Client: The target is a cupin domain-containing protein from Halomonas, or possibly one domain of it: MGAGFARWEGAEVAWTVLYDEVIFVIEGELEVTAAGETHRVTPGQMLWIPEGTELIYGGQALFGYALYPGNWKALHGME

The starting antibody Fv, numbered sequentially along each chain, is: VH: EVQLVESGGGLVKPGGSLKLSCAASGFTFSKYEMSWVRQTPEKRLELVAHILRRGLFTYYPDTVKGRFTISRDNAKNTLYLQMSSLKSEDTAMYYCTRDEFPGIPFAYWGQGTTLTVSS VL: DIVMTQSHKFMSTSVGDRVSITCKASQDIQDYFAWYQQRPGQSPKLLIYSADTRFTGVPDRFTGSGSGTDFTFTISSVQAEDLAVYYCQQYFRLPTTFGGGTKLEIK

Backbone model:
């Protein structure tokens, strides 16, 4: 299990998620677009993202996250 | 040893259609995001389309949205670009590109295939 | 769309010289920025990503710097094979966009 806090500062990044992840927003609004729908995650809301989801991150937010497996970079050769 | 080989370019009249292919080898195709990038006769580089690993997410700039479709066949290690309603401004060299992991855009490029749209 | 501006379309230099190419973004793109080289008759090749990180196999003479809106690409000692067009690119927002290119001529 990996966990941490991050800031998203307006970048738009398309990504195939390589782990199971939950995101919880502390400040601002994180945008997650998947399957043509944009999910706006605001403070006090959580978003579950299963492994293999194809999405675009956007918005500006301080958020916390938890993900599994914690060694996902090593498992995908990213070290 | 990463190889990307584009094909299917040619001369097409305005309003016509054409499908480009990109044969990939030397890597596990299904593990990489792919794009089509074009270079105009004026040597400008432009993103045409982007596709994620499973092909469930695609992106198009407004200049081609609704006219072009990117797709991939992971069993055949092939990337496609279906183009329709072609315009003279679509004349370009079309490159197949592979991102590098993680978040490194257009890390590998093919040699390109030329599309000319002319009366 | 974010406009990437390379103010010099052409630059002339000699083997052994230090040369710098600049690129300006129309808004703050942090370090979501890359440099590409296109030699005559070849496809573009990634040199630098994240503004300052050399891609695999790129010689040490190629460096990148900057963040935000102003970016610089430097060749510390130009070699004959560095004759090329150099493009900047932002990948902060979709669609990703390129600069117009700077052609480096070797005397």

Consultant: All structures and binding effects here are model predictions, and experiments might show something different.

Client: The first variant is heavy F57H, in CDR-H2. Phe57 packs against target Ala14, Glu54 and Ile56, and its backbone hydrogen-bonds to Glu54. What happens?

Consultant: It is less likely to bind, by the model, which finds no reliable placement for it. Histidine keeps a ring but is more polar, so it probably suits the nonpolar Ala14 and Ile56 less well.

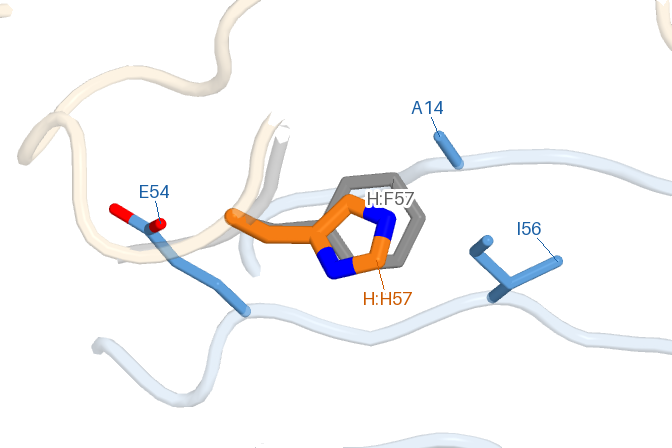
Heavy F57H near target Ala14, Glu54 and Ile56, with the old side chain gray, the new one orange and the target's residues blue. Here and below, any dashes link polar atoms that lie close in one sampled model; the text counts only contacts that most of the models share.

Client: What about light L94A, in CDR-L3? Leu94 rests on target Ile56 and makes a backbone hydrogen bond to Glu12.

Consultant: The edit is predicted to weaken binding. Ala94 only grazes target Glu12, while heavy Leu52 loses target Trp15 and heavy Phe57 loses target Ala14. The leucine's bulk may help seat both chains.

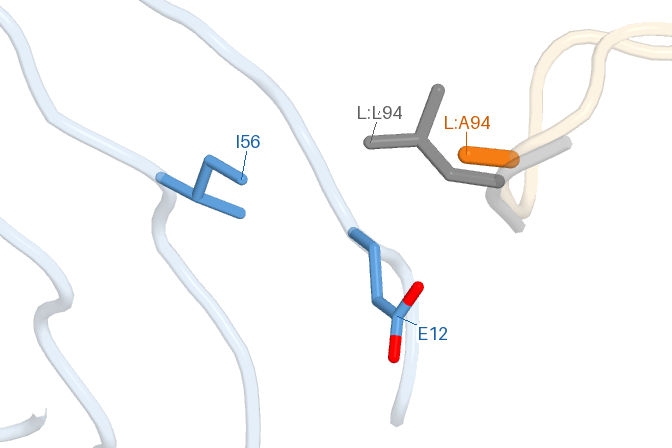
Light L94A with target Glu12 and Ile56.

Client: Take heavy L56D + heavy F101Y + light R93S. Heavy Leu56 packs on target Glu54 and bonds to it through its backbone. Heavy Phe101, in CDR-H3, touches target Trp15 and Met78. Light Arg93 lies against target Glu12 and hydrogen-bonds to the backbone of Gly10.

Consultant: This variant is far less likely to bind, by the model, and has no dependable pose. Adding a negative charge near one target glutamate and removing a positive charge near another could both hurt, but the three edits cannot be separated.

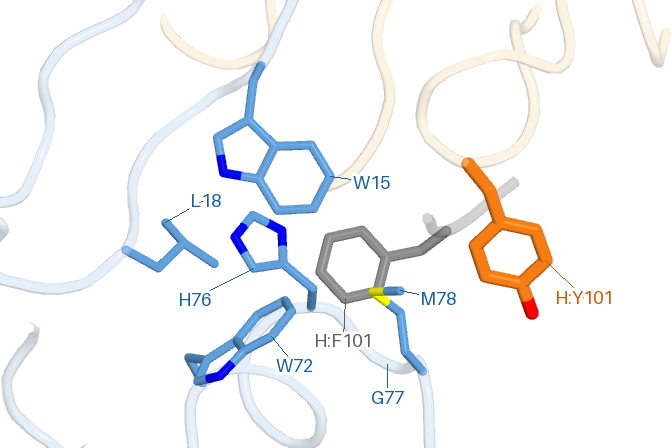
Heavy F101Y with target Trp15, Trp72, Met78 and nearby residues.

Client: How does heavy R53L fare? Arg53, in CDR-H2, packs on target Thr16 and Leu18, with a backbone hydrogen bond to Glu54.

Consultant: It is predicted to bind more tightly and becomes the running best. Leu53 no longer packs on target Leu18, but keeps its Thr16 and Glu54 contacts and adds a backbone hydrogen bond to Thr16. Arginine formed no salt bridge here, so a compact nonpolar side chain may let the loop settle at little cost.

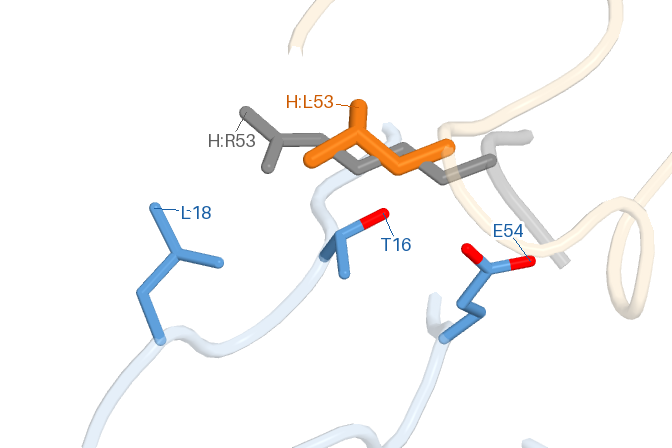
Heavy R53L with target Thr16, Leu18 and Glu54.

Client: On that design, consider light F92M. Phe92, in CDR-L3, covers target Gly10 and Ala11 and shares a backbone-to-backbone hydrogen bond with Glu12.

Consultant: Predicted binding is about the same, so the running best keeps phenylalanine. Met92 makes the same contacts. The hydrogen bond needs no particular side chain, and these small target residues apparently accept either nonpolar cover.

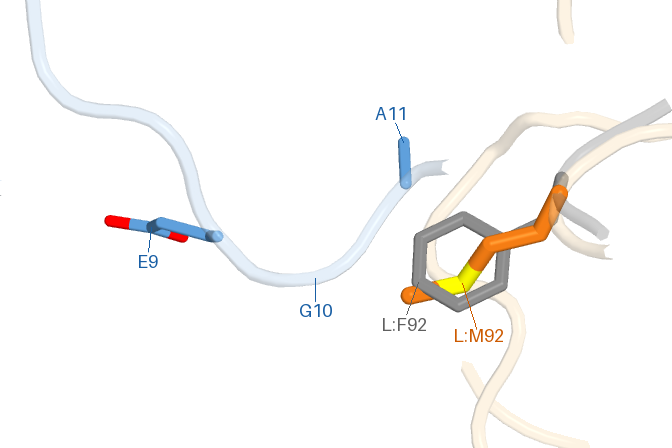
Light F92M with target Glu9, Gly10 and Ala11.

Client: And heavy R54N, in CDR-H2? Arg54 packs on target Gly52 and Glu54. Its side chain hydrogen-bonds to the Gly52 backbone, and its own backbone to Glu54.

Consultant: Binding is predicted to weaken greatly, with no trustworthy pose. Asparagine can form hydrogen bonds, but may be too short to supply arginine's reach and packing surface.

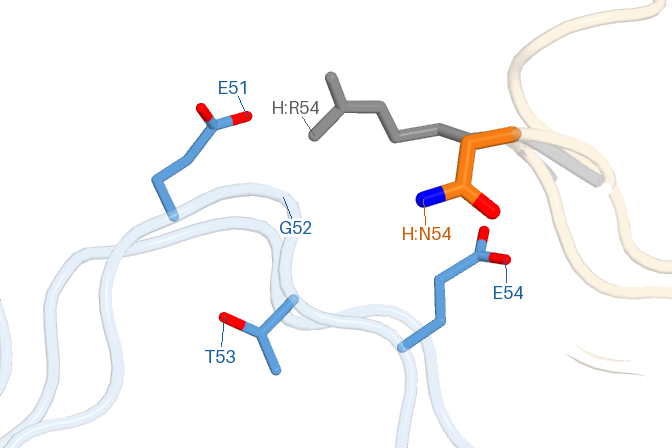
Heavy R54N, laid onto the earlier design's pose, with target Glu51, Gly52, Thr53 and Glu54.

Client: Now heavy L52Y + heavy L56Y + heavy F101K. Leu52, in CDR-H2, sits against target Ala14, Trp15 and Glu54. Leu56 has its packing and backbone bond with target Glu54, and Phe101 now touches target Trp15, Trp72 and Met78.

Consultant: By the model, it is much less likely to bind, and its placement is uncertain. Tyrosine could crowd heavy position 52, and lysine brings a charge to a nonpolar patch, though neither effect is isolated.

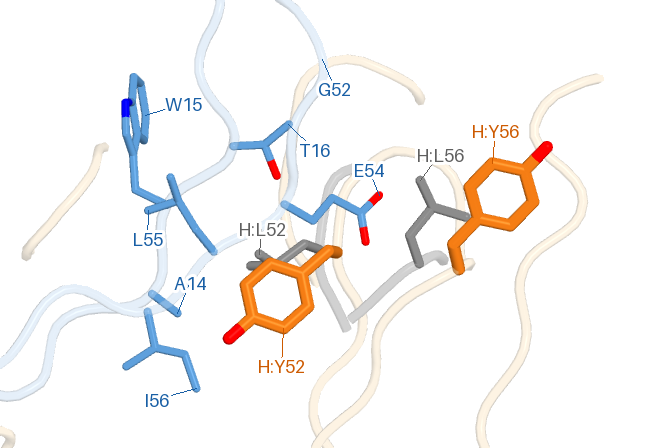
Heavy L52Y + heavy L56Y with target Ala14, Trp15, Gly52, Glu54 and their neighbors.

Client: What does heavy R54Y do? It replaces the arginine that packs on target Gly52 and Glu54 and hydrogen-bonds to both.

Consultant: It is predicted to bind more weakly than the running best. Tyr54 keeps the packing and the backbone bond to target Glu54, and also reaches Thr16 and Leu18. However, the bond to Gly52 disappears, and heavy Phe57 loses target Ala14. Those losses, or the missing positive charge, may outweigh the wider coverage.

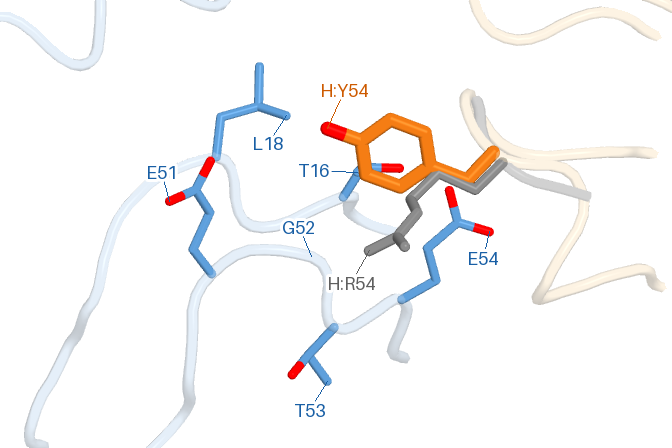
Heavy R54Y with target Thr16, Leu18, Gly52, Glu54 and nearby residues.

Client: Next is heavy L52N, changing the leucine that nestles against target Ala14, Trp15 and Glu54.

Consultant: That is predicted to weaken binding sharply, and the model cannot place the variant with confidence. Asparagine is close to leucine in size, which suggests that this spot needs nonpolar character as well as volume.

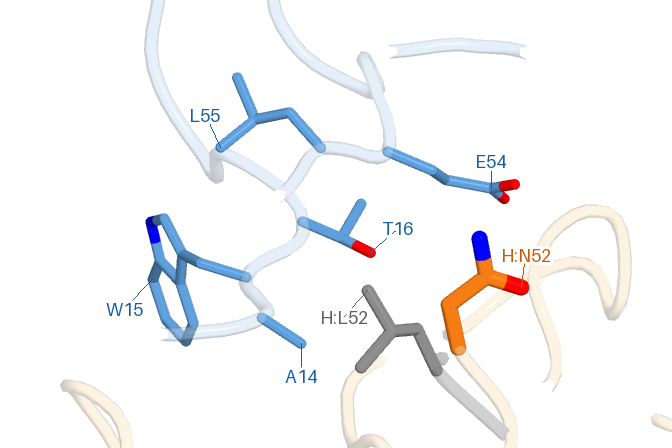
Heavy L52N with target Ala14, Trp15, Thr16, Glu54 and Leu55.

Client: What of heavy E33L, in CDR-H1? Glu33 hydrogen-bonded to target Thr16 at the start, but in the running best it only brushes Ala14 and Trp15.

Consultant: This variant is less likely to bind, by the model. Leu33 just reaches target Ala14, heavy Leu53 loses its backbone bond to target Thr16, and heavy Phe57 loses target Ala14. The glutamate may support the neighboring loop despite making little direct contact.

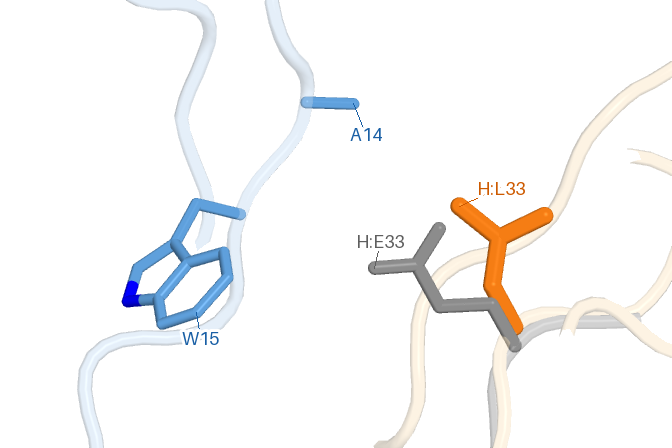
Heavy E33L with target Ala14 and Trp15.

Client: Consider heavy F101D + light Y32H + light Y91M. Heavy Phe101 packs on target Trp15, Trp72 and Met78. Light Tyr32, in CDR-L1, rests on target Ala11, and light Tyr91, in CDR-L3, skims target Glu12.

Consultant: Together they are predicted to weaken binding. Heavy Asp101 has only a faint contact with target Met78, light His32 a faint one with target Ala11, and light Met91 no lasting one. Heavy Pro102 gains packing on target Val13 and Trp15, seemingly too little to compensate. Lost aromatic packing is a plausible cause, but no single edit can be blamed.

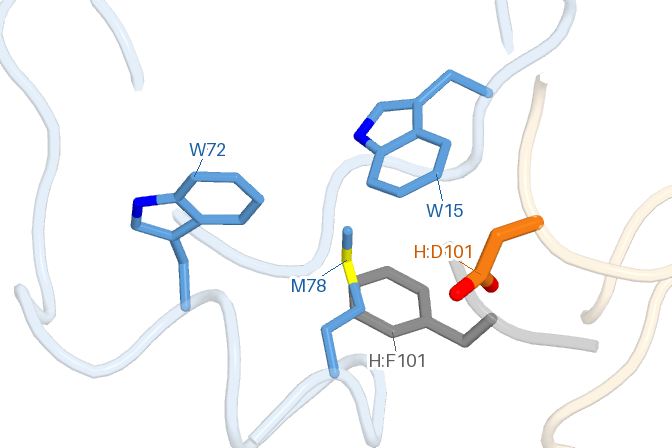
Heavy F101D with target Trp15, Trp72 and Met78.

Client: How about heavy F57L? In the running best, Phe57 packs on target Ala14 and Ile56 and keeps its backbone bond to Glu54.

Consultant: It is predicted to strengthen binding and is carried forward alongside heavy R53L. Leu57 gives up target Ala14 but packs along Glu54, Leu55 and Ile56, with the backbone bond intact. Given the histidine result, nonpolar fit against this strand seems to matter more than a ring.

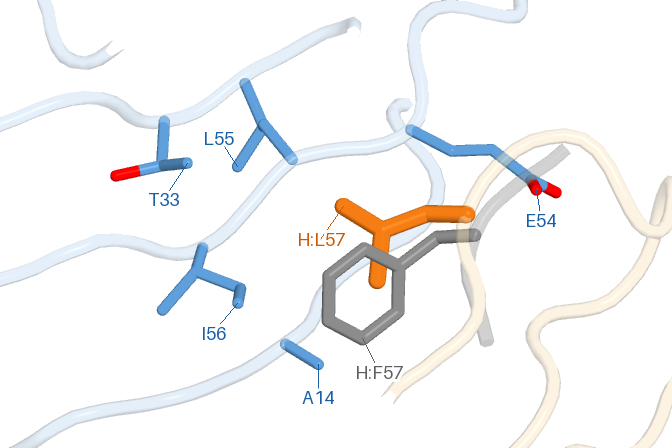
Heavy F57L with target Ala14, Thr33, Glu54, Leu55 and Ile56.

Client: Then comes heavy R54Y + heavy L56K + light R93K. Heavy Arg54 now packs on target Gly52 and Glu54 without its bond to Gly52. It and heavy Leu56, which also lies on target Glu54, bond to that glutamate through their backbones. Light Arg93 packs on target Glu12 and bonds to the Gly10 backbone.

Consultant: This variant is predicted to bind more tightly, so all three edits join the running best. The existing contacts persist. Heavy Tyr54 adds target Thr16 and Leu18, heavy Lys56 hydrogen-bonds to the target's Gly52 backbone, and light Lys93 forms a salt bridge with target Glu12. Heavy Leu53 also packs on target Leu18.

Heavy R54Y alone was unfavorable earlier. Here it has no Gly52 bond to lose, and heavy Lys56 supplies both that bond and a positive charge. That could explain the difference, but the credit belongs to the combination.

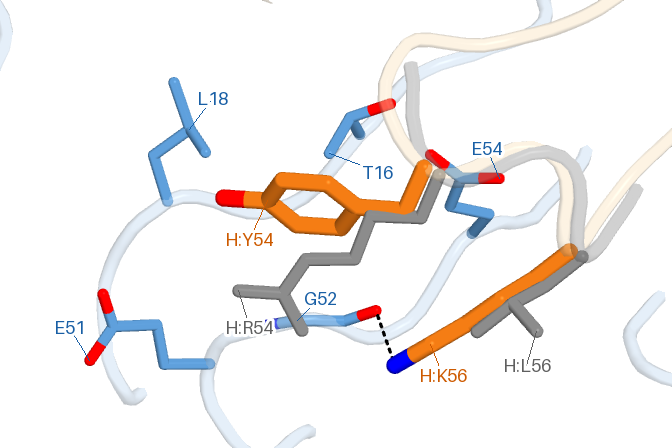
Heavy R54Y + heavy L56K with target Thr16, Leu18, Glu51, Gly52 and Glu54.

Client: What about heavy L52K + heavy Y54N + light F92V? Heavy Leu52 contacts target Ala14, Trp15 and Glu54. Heavy Tyr54 spans target Thr16, Leu18, Gly52 and Glu54, and light Phe92 covers target Gly10 and Ala11. Both keep their backbone bonds.

Consultant: It is far less likely to bind, by the model, and no convincing pose emerges. A polar residue at heavy position 52 and asparagine at heavy position 54 were each unfavorable alone, so both are suspects. The valine's share is unknown.

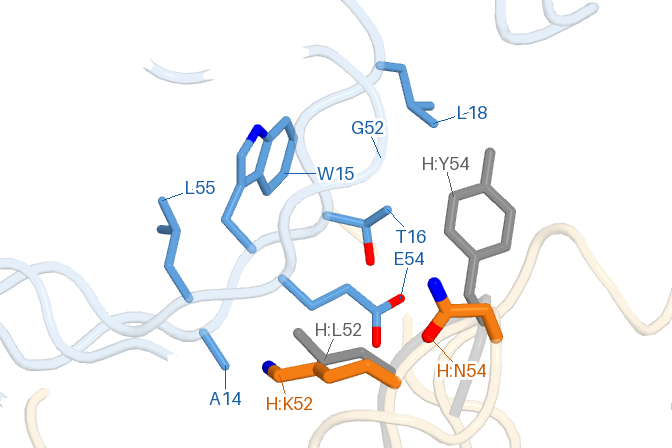
Heavy L52K + heavy Y54N, laid onto the earlier design's pose, with target Ala14, Trp15, Thr16, Leu18, Gly52 and Glu54.

Client: And heavy Y54L + light Q30T + light K93N? Heavy Tyr54 stretches from target Thr16 and Leu18 to Gly52 and Glu54. Light Gln30, in CDR-L1, hydrogen-bonds to the target's Glu9 backbone. Light Lys93 has its salt bridge with target Glu12 and its bond to Gly10.

Consultant: The variant is predicted to bind more weakly. Heavy Leu54 and Leu53 both lose target Leu18, and light Thr30 makes no stable contact. Light Asn93 keeps the Gly10 bond and Glu12 packing but cannot form the salt bridge. Each replacement is shorter, so lost reach and lost charge may both contribute.

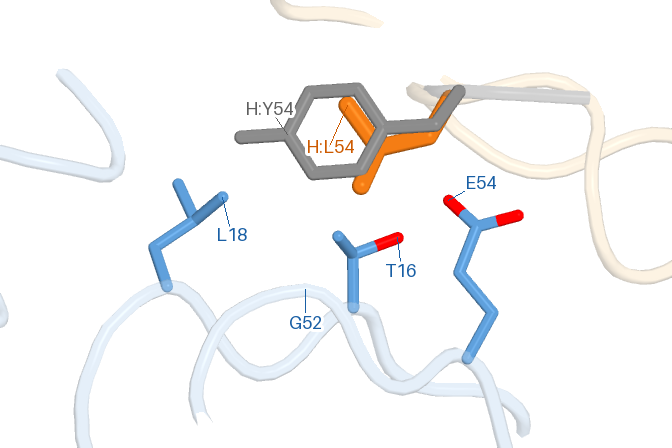
Heavy Y54L with target Thr16, Leu18, Gly52 and Glu54.

Client: What happens with heavy L52G, removing the side chain that packs on target Ala14, Trp15 and Glu54?

Consultant: It is predicted to weaken binding greatly. Heavy Gly52 hardly reaches target Thr16 and Glu54. Heavy Leu53 loses its backbone bond to target Glu54, and both it and heavy Tyr54 lose target Leu18. Heavy Glu33 gains packing on target Trp15 and hydrogen bonds to Thr16, apparently without making up the loss. The leucine probably anchors the whole loop.

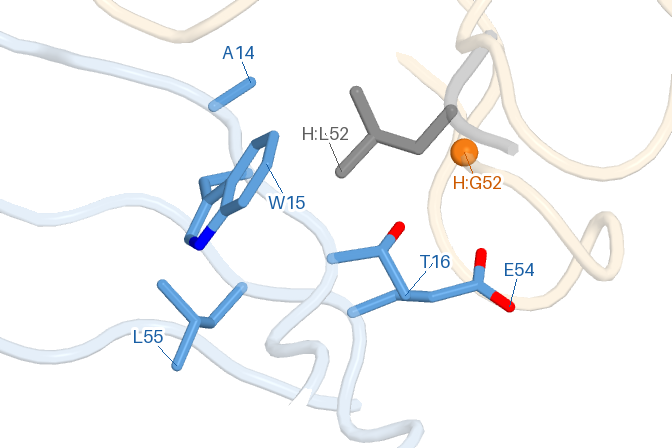
Heavy L52G with target Ala14, Trp15, Thr16, Glu54 and Leu55.

Client: Which design is best overall?

Consultant: The one carrying heavy R53L + heavy R54Y + heavy L56K + heavy F57L + light R93K. It is predicted to bind far more tightly than the start, with a confidently modelled interface. Its sequence is: VH: EVQLVESGGGLVKPGGSLKLSCAASGFTFSKYEMSWVRQTPEKRLELVAHILLYGKLTYYPDTVKGRFTISRDNAKNTLYLQMSSLKSEDTAMYYCTRDEFPGIPFAYWGQGTTLTVSS VL: DIVMTQSHKFMSTSVGDRVSITCKASQDIQDYFAWYQQRPGQSPKLLIYSADTRFTGVPDRFTGSGSGTDFTFTISSVQAEDLAVYYCQQYFKLPTTFGGGTKLEIK

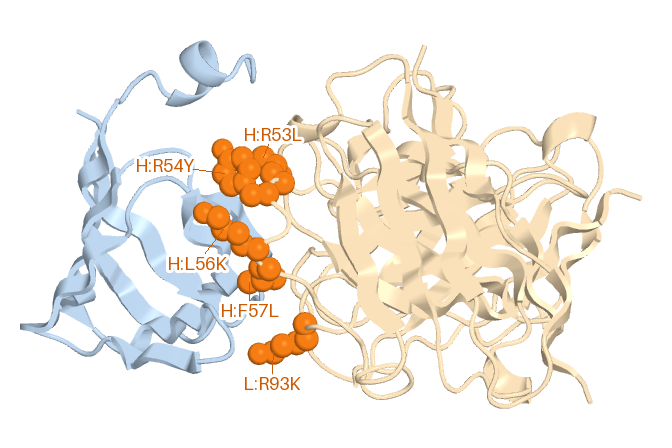
The whole final complex, with the target pale blue, the binder pale orange and the side chains that differ from the start as orange spheres.

Client: So what does this target want from a binder?

Consultant: The predictions favor a CDR-H2 that lies along the target's strands, with backbone hydrogen bonds to Glu54 and Thr16. Heavy Leu52 appears to anchor it against target Ala14 and Trp15, and leucine also suits heavy positions 53 and 57. Heavy position 54 favors a large side chain, with tyrosine preferred only in the variant that also has heavy Lys56 and light Lys93.

Around that core, they favor heavy Phe101 on the target's Trp15, Trp72 and Met78 patch. On the light chain, they favor phenylalanine or methionine at 92 over target Gly10 and Ala11, a positive side chain at 93 beside target Glu12, and leucine at 94 against target Ile56.

They disfavor shrinking heavy Leu52 or light Leu94, polar replacements at heavy 52 or 57, asparagine at heavy 54 and leucine at heavy 33. Charges at heavy 101 and aspartate at heavy 56 also look unfavorable, though that evidence comes only from combined edits.